Target, a pyridoxamine 5'-phosphate oxidase family protein from Actinospicaceae: MSTSDTKPLAEIAPAQAIDLLASREVGRLVYTRRALPAITPVNYAVREGAVWIWTASTSSLAQAVRGAVVAFEVDEIDREARDGWSVVVLGVAELVVAPYELEQARELGPDPWVSGRREHLVRIPLQVVTGRRIGAAVADPAAAPAAARPGRLGSAAWSGLSEPLAPAGP

Starting nanobody, numbered sequentially along the chain: QVQLVESGGGLVQPRGSLRLSCAASGFNIRYFSMSWYRQAPGKEREMVSTIRHNGSITNYSDSVKGRFTISRDNAKNTVYLHMNSLKPEDTAVYYCNAGDPYPIPWGQGTQVTVSS

Predicted starting complex, target first:
Amino acid sequence: MSTSDTKPLAEIAPAQAIDLLASREVGRLVYTRRALPAITPVNYAVREGAVWIWTASTSSLAQAVRGAVVAFEVDEIDREARDGWSVVVLGVAELVVAPYELEQARELGPDPWVSGRREHLVRIPLQVVTGRRIGAAVADPAAAPAAARPGRLGSAAWSGLSEPLAPAGP
Amino acid sequence: QVQLVESGGGLVQPRGSLRLSCAASGFNIRYFSMSWYRQAPGKEREMVSTIRHNGSITNYSDSVKGRFTISRDNAKNTVYLHMNSLKPEDTAVYYCNAGDPYPIPWGQGTQVTVSS
Repeated sequence: MSTSDTKPLAEIAPAQAIDLLASREVGRLVYTRRALPAITPVNYAVREGAVWIWTASTSSLAQAVRGAVVAFEVDEIDREARDGWSVVVLGVAELVVAPYELEQARELGPDPWVSGRREHLVRIPLQVVTGRRIGAAVADPAAAPAAARPGRLGSAAWSGLSEPLAPAGP
Repeated sequence: QVQLVESGGGLVQPRGSLRLSCAASGFNIRYFSMSWYRQAPGKEREMVSTIRHNGSITNYSDSVKGRFTISRDNAKNTVYLHMNSLKPEDTAVYYCNAGDPYPIPWGQGTQVTVSS
């Protein structure tokens, strides 16, 4: 068969990519642990201009993400239609540990799928949001096509909990 | 395109009231804290009030506490500022924005003038 089944790859505007990001409940956190890449599926919420993830105080995740640049990825791919979308967030991850800050931020975390220790919150500001779409997306409640690239790091993060983003590497 | 349109300003007598609206399009405010700011002639823009995505926590600058109330209607993609007990010092152009980390262009604002 010819290549007529191939579909275009298009960029999604950051605002539309945020709607897609918020339309799912599980994504993949990509971070560095002991100088190696780590990828962990996590339940998350999108609120207050950030991705929020509950974690246990003793987790390797909690130790690895404080002040580190991380990536967060969510996608939905329809194998039969050969279409779908992906969204990547880059941001400086912050860990909310202090009891008074946690109390003010508690409602920002996701409703968990499984019971577990919700001791600390990881915050990933929506500093750089990049979306890609293959073909016509399966109907997604928030997804309207848009073609803008965010292209940069770093509006100020949630001011109560974070420092300004350090520049990404070269 | 992302846009914020402020409205509801006007000329009002001291101790009067106004209700400002901020209509957003091109993005969904339900994922963001939203804030009102104001800028008087010759001064820097200053934060007036902030409201969380679901309305659960609100904050106010000391100069407006007890007089102004911020609210939001996420279904209408709109934020409000109810201003009571207005003073001449409240005269300014009022703007809304999400602030950070997502860069939202400023709207034109809405002028509030409290007669002296």

The structures and binding outcomes described here were all computed, not measured.

## Round 1: Phe32Tyr

Phe32Tyr added a hydroxyl to a ring in the binder's CDR1 that rested against target Gly49. As far as predicted binding went, the mutation was detrimental, and the starting design remained the baseline. The variant could not be placed reliably on the target. The hydroxyl may have been hard to accommodate at a close, nonpolar contact.

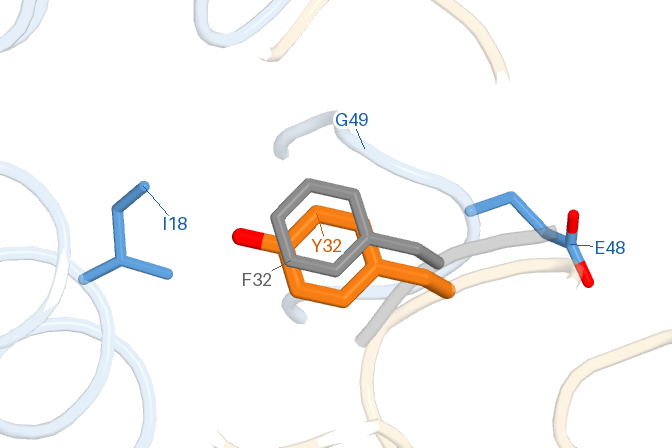
Phe32Tyr, with the old side chain in gray, the new one in orange and target Ile18, Glu48 and Gly49 in blue. Here and below, any dashes link polar atoms that lie close in one sampled model; some don't hold up in repeat predictions, and the text doesn't count them.

## Round 2: Tyr31Gln

Tyr31Gln replaced a CDR1 tyrosine that lay against Ile18, Asp19 and Ala22 of a target helix, hydrogen-bonded to Asp19, and paired its backbone with that of target Glu48 and Gly49. Under this mutation, modelled binding was worse. No dependable pose emerged. Glutamine can form hydrogen bonds but probably could not cover the helix as the ring had.

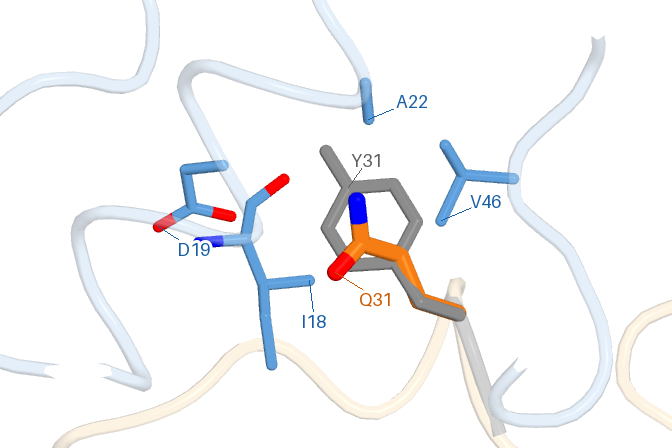
Tyr31Gln overlaid on the baseline pose, with target Ile18, Asp19, Ala22 and Val46.

## Round 3: Asn54Ser+Pro101Leu

Asn54Ser+Pro101Leu altered a CDR2 asparagine hydrogen-bonded to target Glu107 and a CDR3 proline lying against target Gly49, Pro125 and Leu126. When the binder took on both, the result was a predicted loss of binding. Its placement was uncertain, and the effects of the two mutations could not be separated.

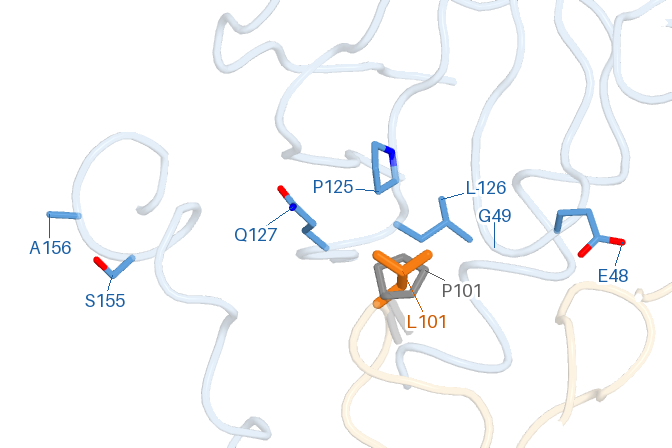
Pro101Leu, with target residues including Gly49, Pro125 and Leu126.

## Round 4: Asp100Lys

Asp100Lys reversed the charge of a CDR3 residue that had no persistent contact with the target. In terms of computed binding, the mutation was detrimental. The complex was poorly defined, and the contacts offered no explanation.

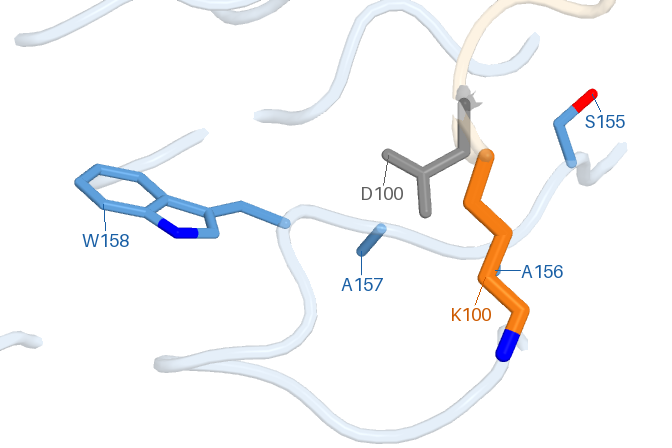
Asp100Lys overlaid on the baseline pose, with target Ser155, Ala156, Ala157 and Trp158.

## Round 5: Asn54Gly

Asn54Gly removed the CDR2 side chain that hydrogen-bonded to target Glu107. With glycine in place, predicted binding was worse. No reliable pose was found; loss of the hydrogen bond and a more flexible loop were both plausible causes.

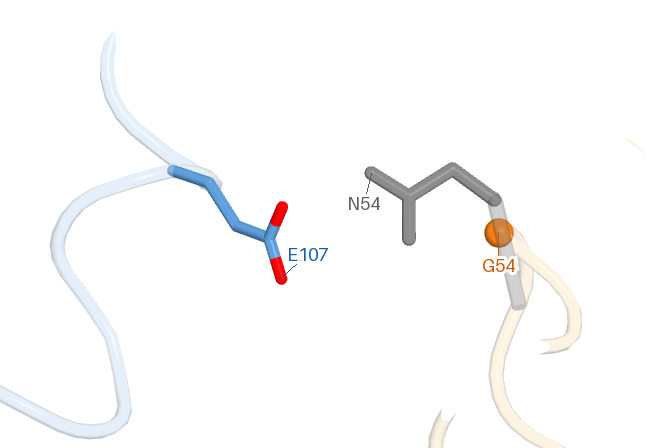
Asn54Gly, with target Glu107.

## Round 6: Tyr31Val+Asn54Ser

Tyr31Val+Asn54Ser shortened two binder side chains, the first covering target Ile18, Asp19 and Ala22 and the second bonded to target Glu107. Adopting the pair led to a modelled loss of binding. The new contacts could not be assigned. Either smaller residue may have fallen short of its former partners, but neither was tested alone.

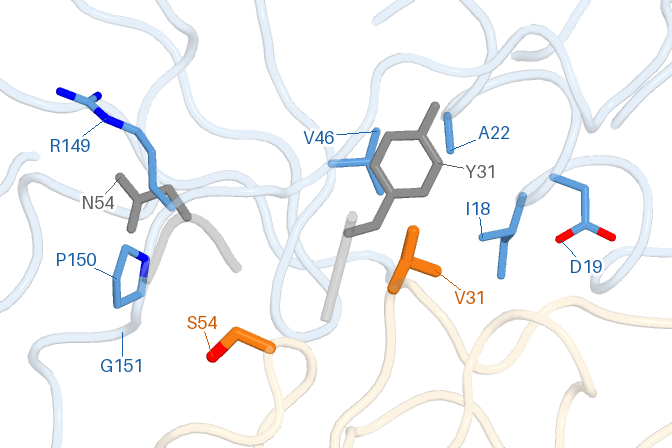
Tyr31Val+Asn54Ser, with target residues including Ile18, Asp19, Ala22 and Val46.

## Round 7: Phe32Pro+Pro101Leu

Phe32Pro+Pro101Leu changed two binder residues that both met target Gly49, with Pro101 also reaching target Pro125 and Leu126. For predicted binding, the combination was detrimental. No trustworthy pose resulted. Proline at position 32 removed an aromatic ring and may have distorted CDR1, although the leucine could also have contributed.

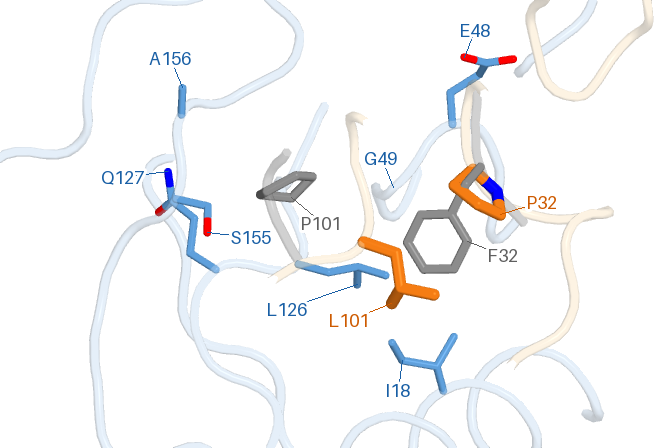
Phe32Pro+Pro101Leu overlaid on the baseline pose, with target residues including Ile18, Gly49 and Leu126.

## Round 8: Gly26Arg+Ile57Leu

Gly26Arg+Ile57Leu affected the edge of the interface, where Gly26 in CDR1 grazed target Ala15 and Gln16, and Ile57 in CDR2 grazed target Gln104. Under these mutations, computed binding was better, and the variant became the baseline. The binder shifted, bringing its Leu57 against target Leu161, while its Arg26 only brushed target Ala15. The new hydrophobic contact may have helped, but neither mutation could be credited individually.

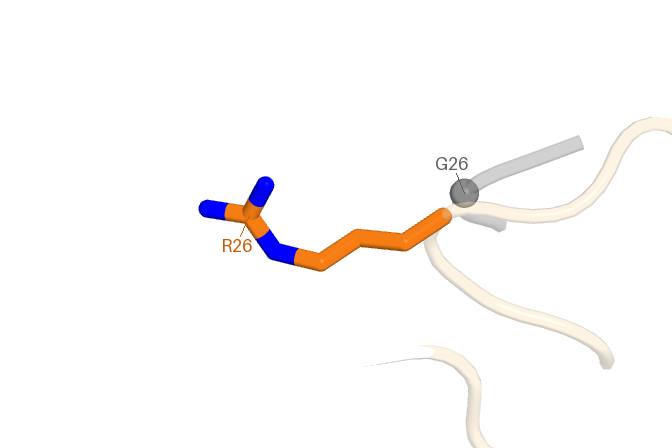
Gly26Arg, with no target residue near enough to be drawn.

## Round 9: Asn54Tyr

Asn54Tyr put an aromatic ring in place of the CDR2 amide bonded to target Glu107. When the binder took it on, the result was a predicted loss of binding. The pose was unresolved. Since glycine had also fared worse, the site appeared to suit a compact hydrogen-bond donor.

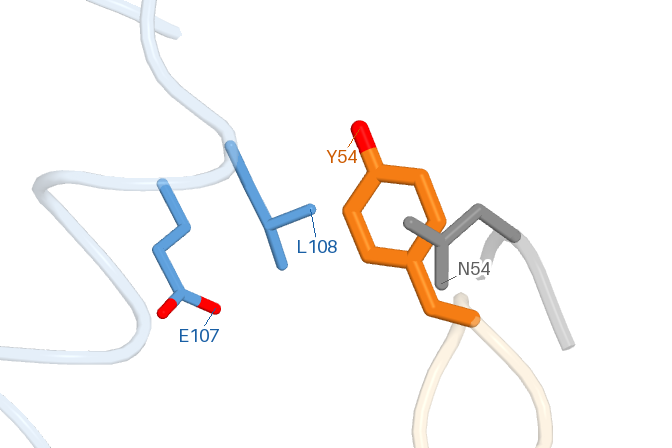
Asn54Tyr, with target Glu107 and Leu108.

## Round 10: His53Tyr

His53Tyr enlarged a CDR2 residue that lay against target Arg47 and Glu48 and hydrogen-bonded to Glu48 through both backbone and side chain. As far as modelled binding went, the mutation was beneficial, and it joined the baseline. In an adjusted pose, Tyr53 gave up the side-chain hydrogen bond, kept the other contacts and reached target Leu108. Binder Phe32 also gained contact with target Leu126. The added nonpolar packing probably outweighed the lost bond.

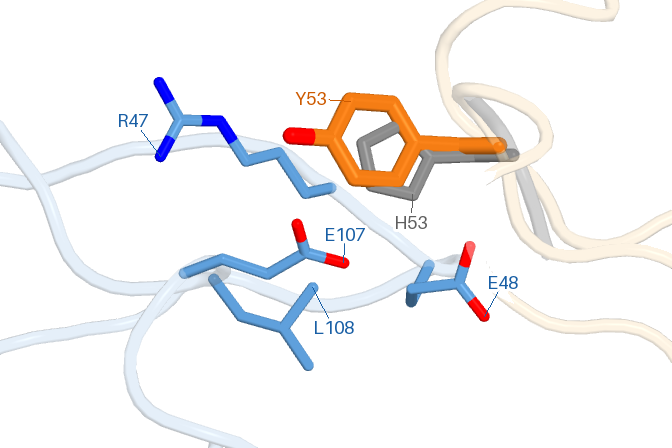
His53Tyr, with target Arg47, Glu48, Glu107 and Leu108.

## Round 11: Tyr31Ala+Arg52Phe

Tyr31Ala+Arg52Phe replaced binder Tyr31, whose contacts now included target Val46, and Arg52 in CDR2. The arginine lay against target Glu48, Glu107 and Leu108, forming a salt bridge with Glu107 and a hydrogen bond to the target backbone at Gln104. Under the pair, predicted binding was far worse. The variant had no well-defined pose. Losing the ring, the positive charge between two glutamates, or both could have been responsible.

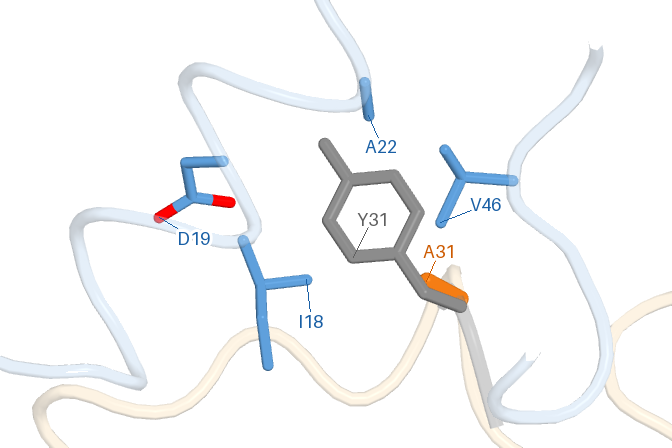
Tyr31Ala overlaid on the baseline pose, with target Ile18, Asp19, Ala22 and Val46.

## Round 12: Pro101Tyr

Pro101Tyr replaced the CDR3 proline, which by now rested against target Gln127. Introducing it produced a computed loss of binding. The binder moved, and its Tyr101 settled against target Arg123. Making room for the large ring may have compromised the overall fit.

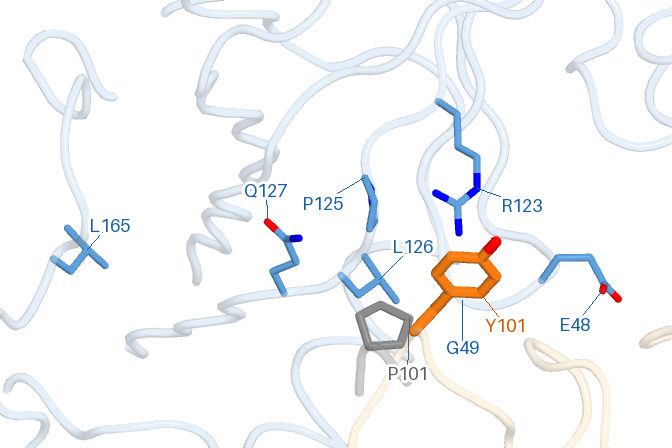
Pro101Tyr, with target residues including Arg123, Leu126 and Gln127.

## Round 13: Tyr31Arg

Tyr31Arg substituted a flexible, charged side chain for the binder ring covering target Ile18, Asp19, Ala22 and Val46. For predicted binding, the mutation was strongly detrimental. No credible placement was obtained. Although arginine could in principle pair with target Asp19, it probably matched the otherwise nonpolar patch poorly.

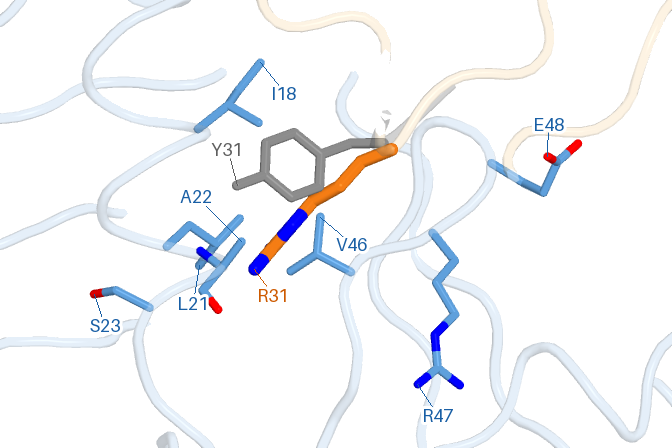
Tyr31Arg overlaid on the baseline pose, with target residues including Ile18, Ala22 and Val46.

## Round 14: Arg26Tyr+Asn54Tyr

Arg26Tyr+Asn54Tyr changed the CDR1 residue brushing target Ala15 and the CDR2 residue bonded to target Glu107. With both in place, modelled binding was far worse. Binder Tyr26 still only skimmed Ala15, while Tyr54 leaned on target Glu107 and Leu108 without the hydrogen bond. In the altered pose, binder Pro101 gained contact with target Leu126, but binder Arg52 and Ser56 lost their hydrogen bonds to target Gln104 and Glu107, respectively, and binder Tyr53 left target Leu108. Crowding by Tyr54 was a likely cause, consistent with round 9, though a contribution from Tyr26 could not be excluded.

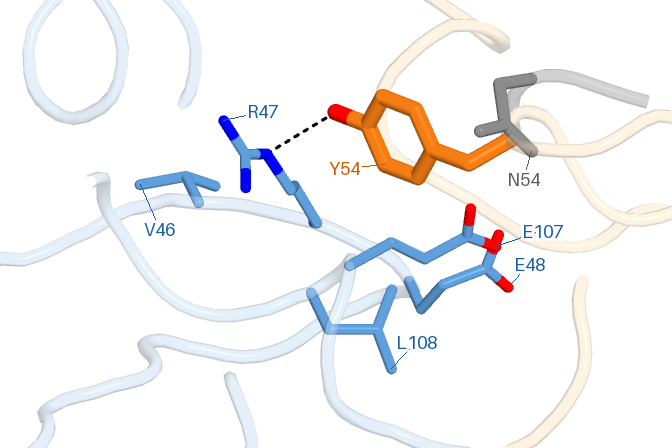
Asn54Tyr, with target residues including Glu48, Glu107 and Leu108.

## Round 15: Tyr31Leu

Tyr31Leu placed an aliphatic side chain where the binder's tyrosine covered target Ile18, Asp19, Ala22 and Val46. When the binder took it on, the result was a predicted loss of binding. The pose changed, and Leu31 retained the backbone pairing and the contacts with Ile18 and Ala22, but none with Asp19 or Val46. Hydrophobicity alone apparently could not replace tyrosine's reach and hydroxyl.

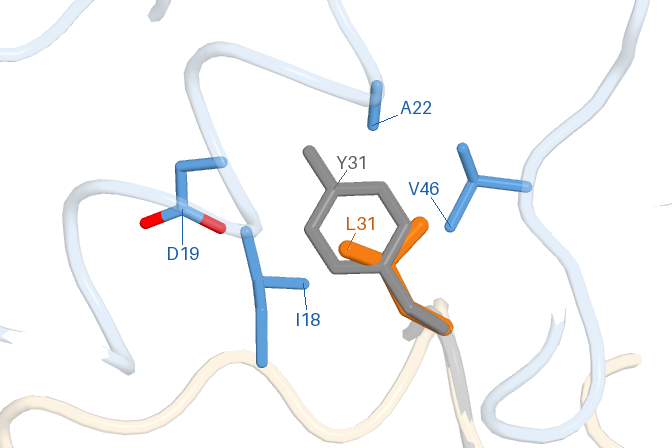
Tyr31Leu, with target Ile18, Asp19, Ala22 and Val46.

## Round 16: Tyr102Glu

Tyr102Glu introduced a negative charge at a CDR3 position in marginal contact with target Ile18 and Leu126. In terms of computed binding, it was strongly detrimental. The binder repositioned, leaving its Glu102 in faint contact with target Arg149, Ser159 and Gly160, while its Asp100 gained a salt bridge with target Arg123. A carboxylate was probably unsuited to the tyrosine's hydrophobic neighbors, and the new bridge did not appear to compensate.

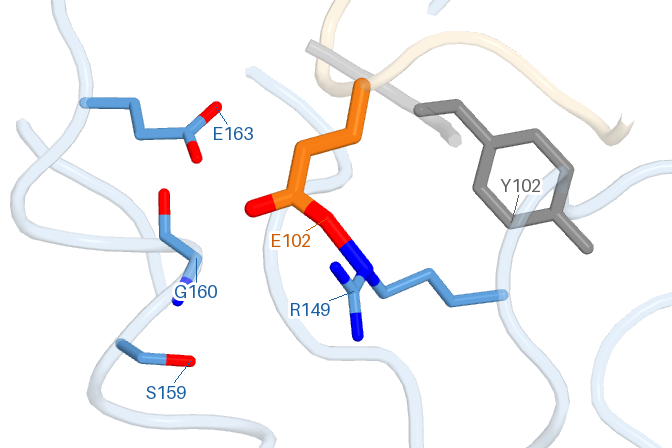
Tyr102Glu, with the baseline binder overlaid on the new pose beside target Arg149, Ser159, Gly160 and Glu163.

## Round 17: Tyr31Leu+Pro101Lys

Tyr31Leu+Pro101Lys replaced the binder ring spanning target Ile18, Asp19, Ala22 and Val46, and the proline against target Gln127. Under the pair, predicted binding was worse. In a displaced pose, binder Leu31 kept only its contact with target Ala22 and its backbone bond to target Glu48, and Lys101 merely grazed target Glu48 and Gly49. Binder Phe32 and Arg52 lost their packing against target Leu126 and Glu48, respectively. Leu31 had already been unfavorable alone, so the lysine's share was unclear.

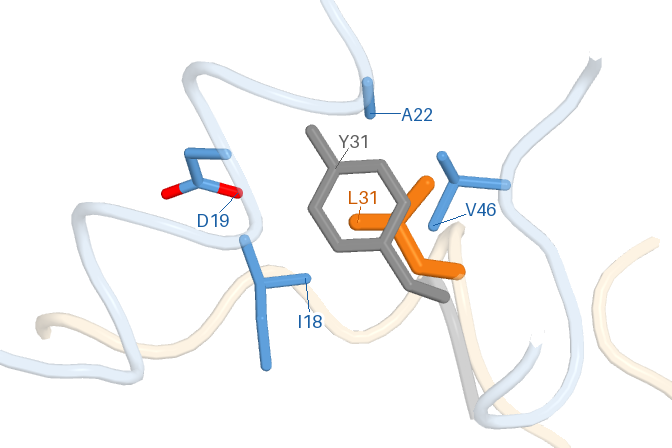
Tyr31Leu, with target Ile18, Asp19, Ala22 and Val46.

## Round 18: Pro101Gly

Pro101Gly removed the rigid CDR3 ring resting against target Gln127. Adopting it brought a predicted improvement in binding, and it entered the baseline. Gly101 made no lasting target contact, but the pose adjusted and binder Asp100 came to lie against target Glu48 and Gly49. A smaller, more flexible residue may have let the loop settle closer, despite the like charges of Asp100 and Glu48.

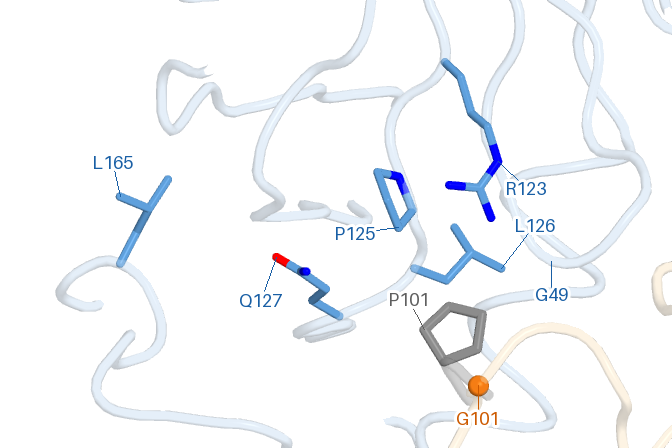
Pro101Gly, with target residues including Gly49, Leu126 and Gln127.

## Final design

The best design carried Gly26Arg+His53Tyr+Ile57Leu+Pro101Gly. Its predicted binding was far better than that of the starting nanobody, and its interface was modelled with confidence.

Final sequence: QVQLVESGGGLVQPRGSLRLSCAASRFNIRYFSMSWYRQAPGKEREMVSTIRYNGSLTNYSDSVKGRFTISRDNAKNTVYLHMNSLKPEDTAVYYCNAGDGYPIPWGQGTQVTVSS

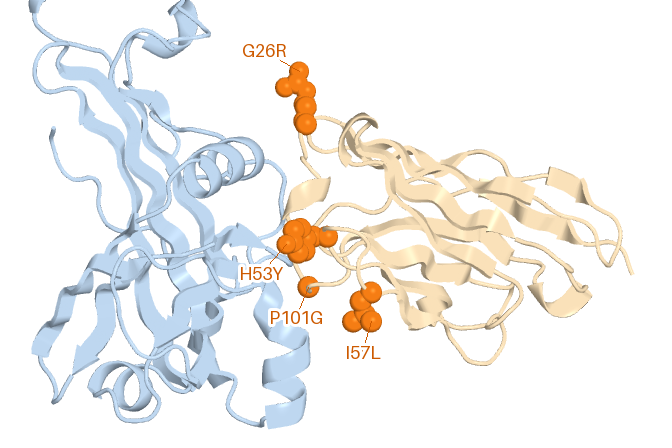
The final complex, with the target in pale blue, the binder in pale orange and side chains differing from the start as orange spheres.

## What the predictions favored

In CDR1, the predictions favored tyrosine at position 31, where it covered target Ile18, Ala22 and Val46, hydrogen-bonded to target Asp19 and paired with the target backbone at Glu48 and Gly49. Glutamine, leucine and arginine each fared worse alone. Alongside it, binder Phe32 supplied a nonpolar ring for target Ile18, Gly49 and Leu126, and binder Asn28, which was never varied, also bonded to target Asp19.

In CDR2, the favored arrangement surrounded target Glu107 with a positive charge from Arg52 and compact hydrogen-bond donors from Asn54 and Ser56, although only position 54 was tested in isolation. Position 53 did better with tyrosine than histidine, bridging target Arg47, Glu48 and Leu108 and hydrogen-bonding to Arg47 in the final model. Binder Arg26 and Leu57 were supported only as a pair.

In CDR3, the predictions favored glycine at position 101, flanked by Asp100, which bonded to the backbone of target Gly49, and Tyr102, which lay against target Ile18 and Leu126. The binder changes they argued against were replacing Tyr31, adding a hydroxyl to Phe32, removing or greatly enlarging the Asn54 side chain, reversing the charge at 100, and placing a large ring at 101 or a negative charge at 102.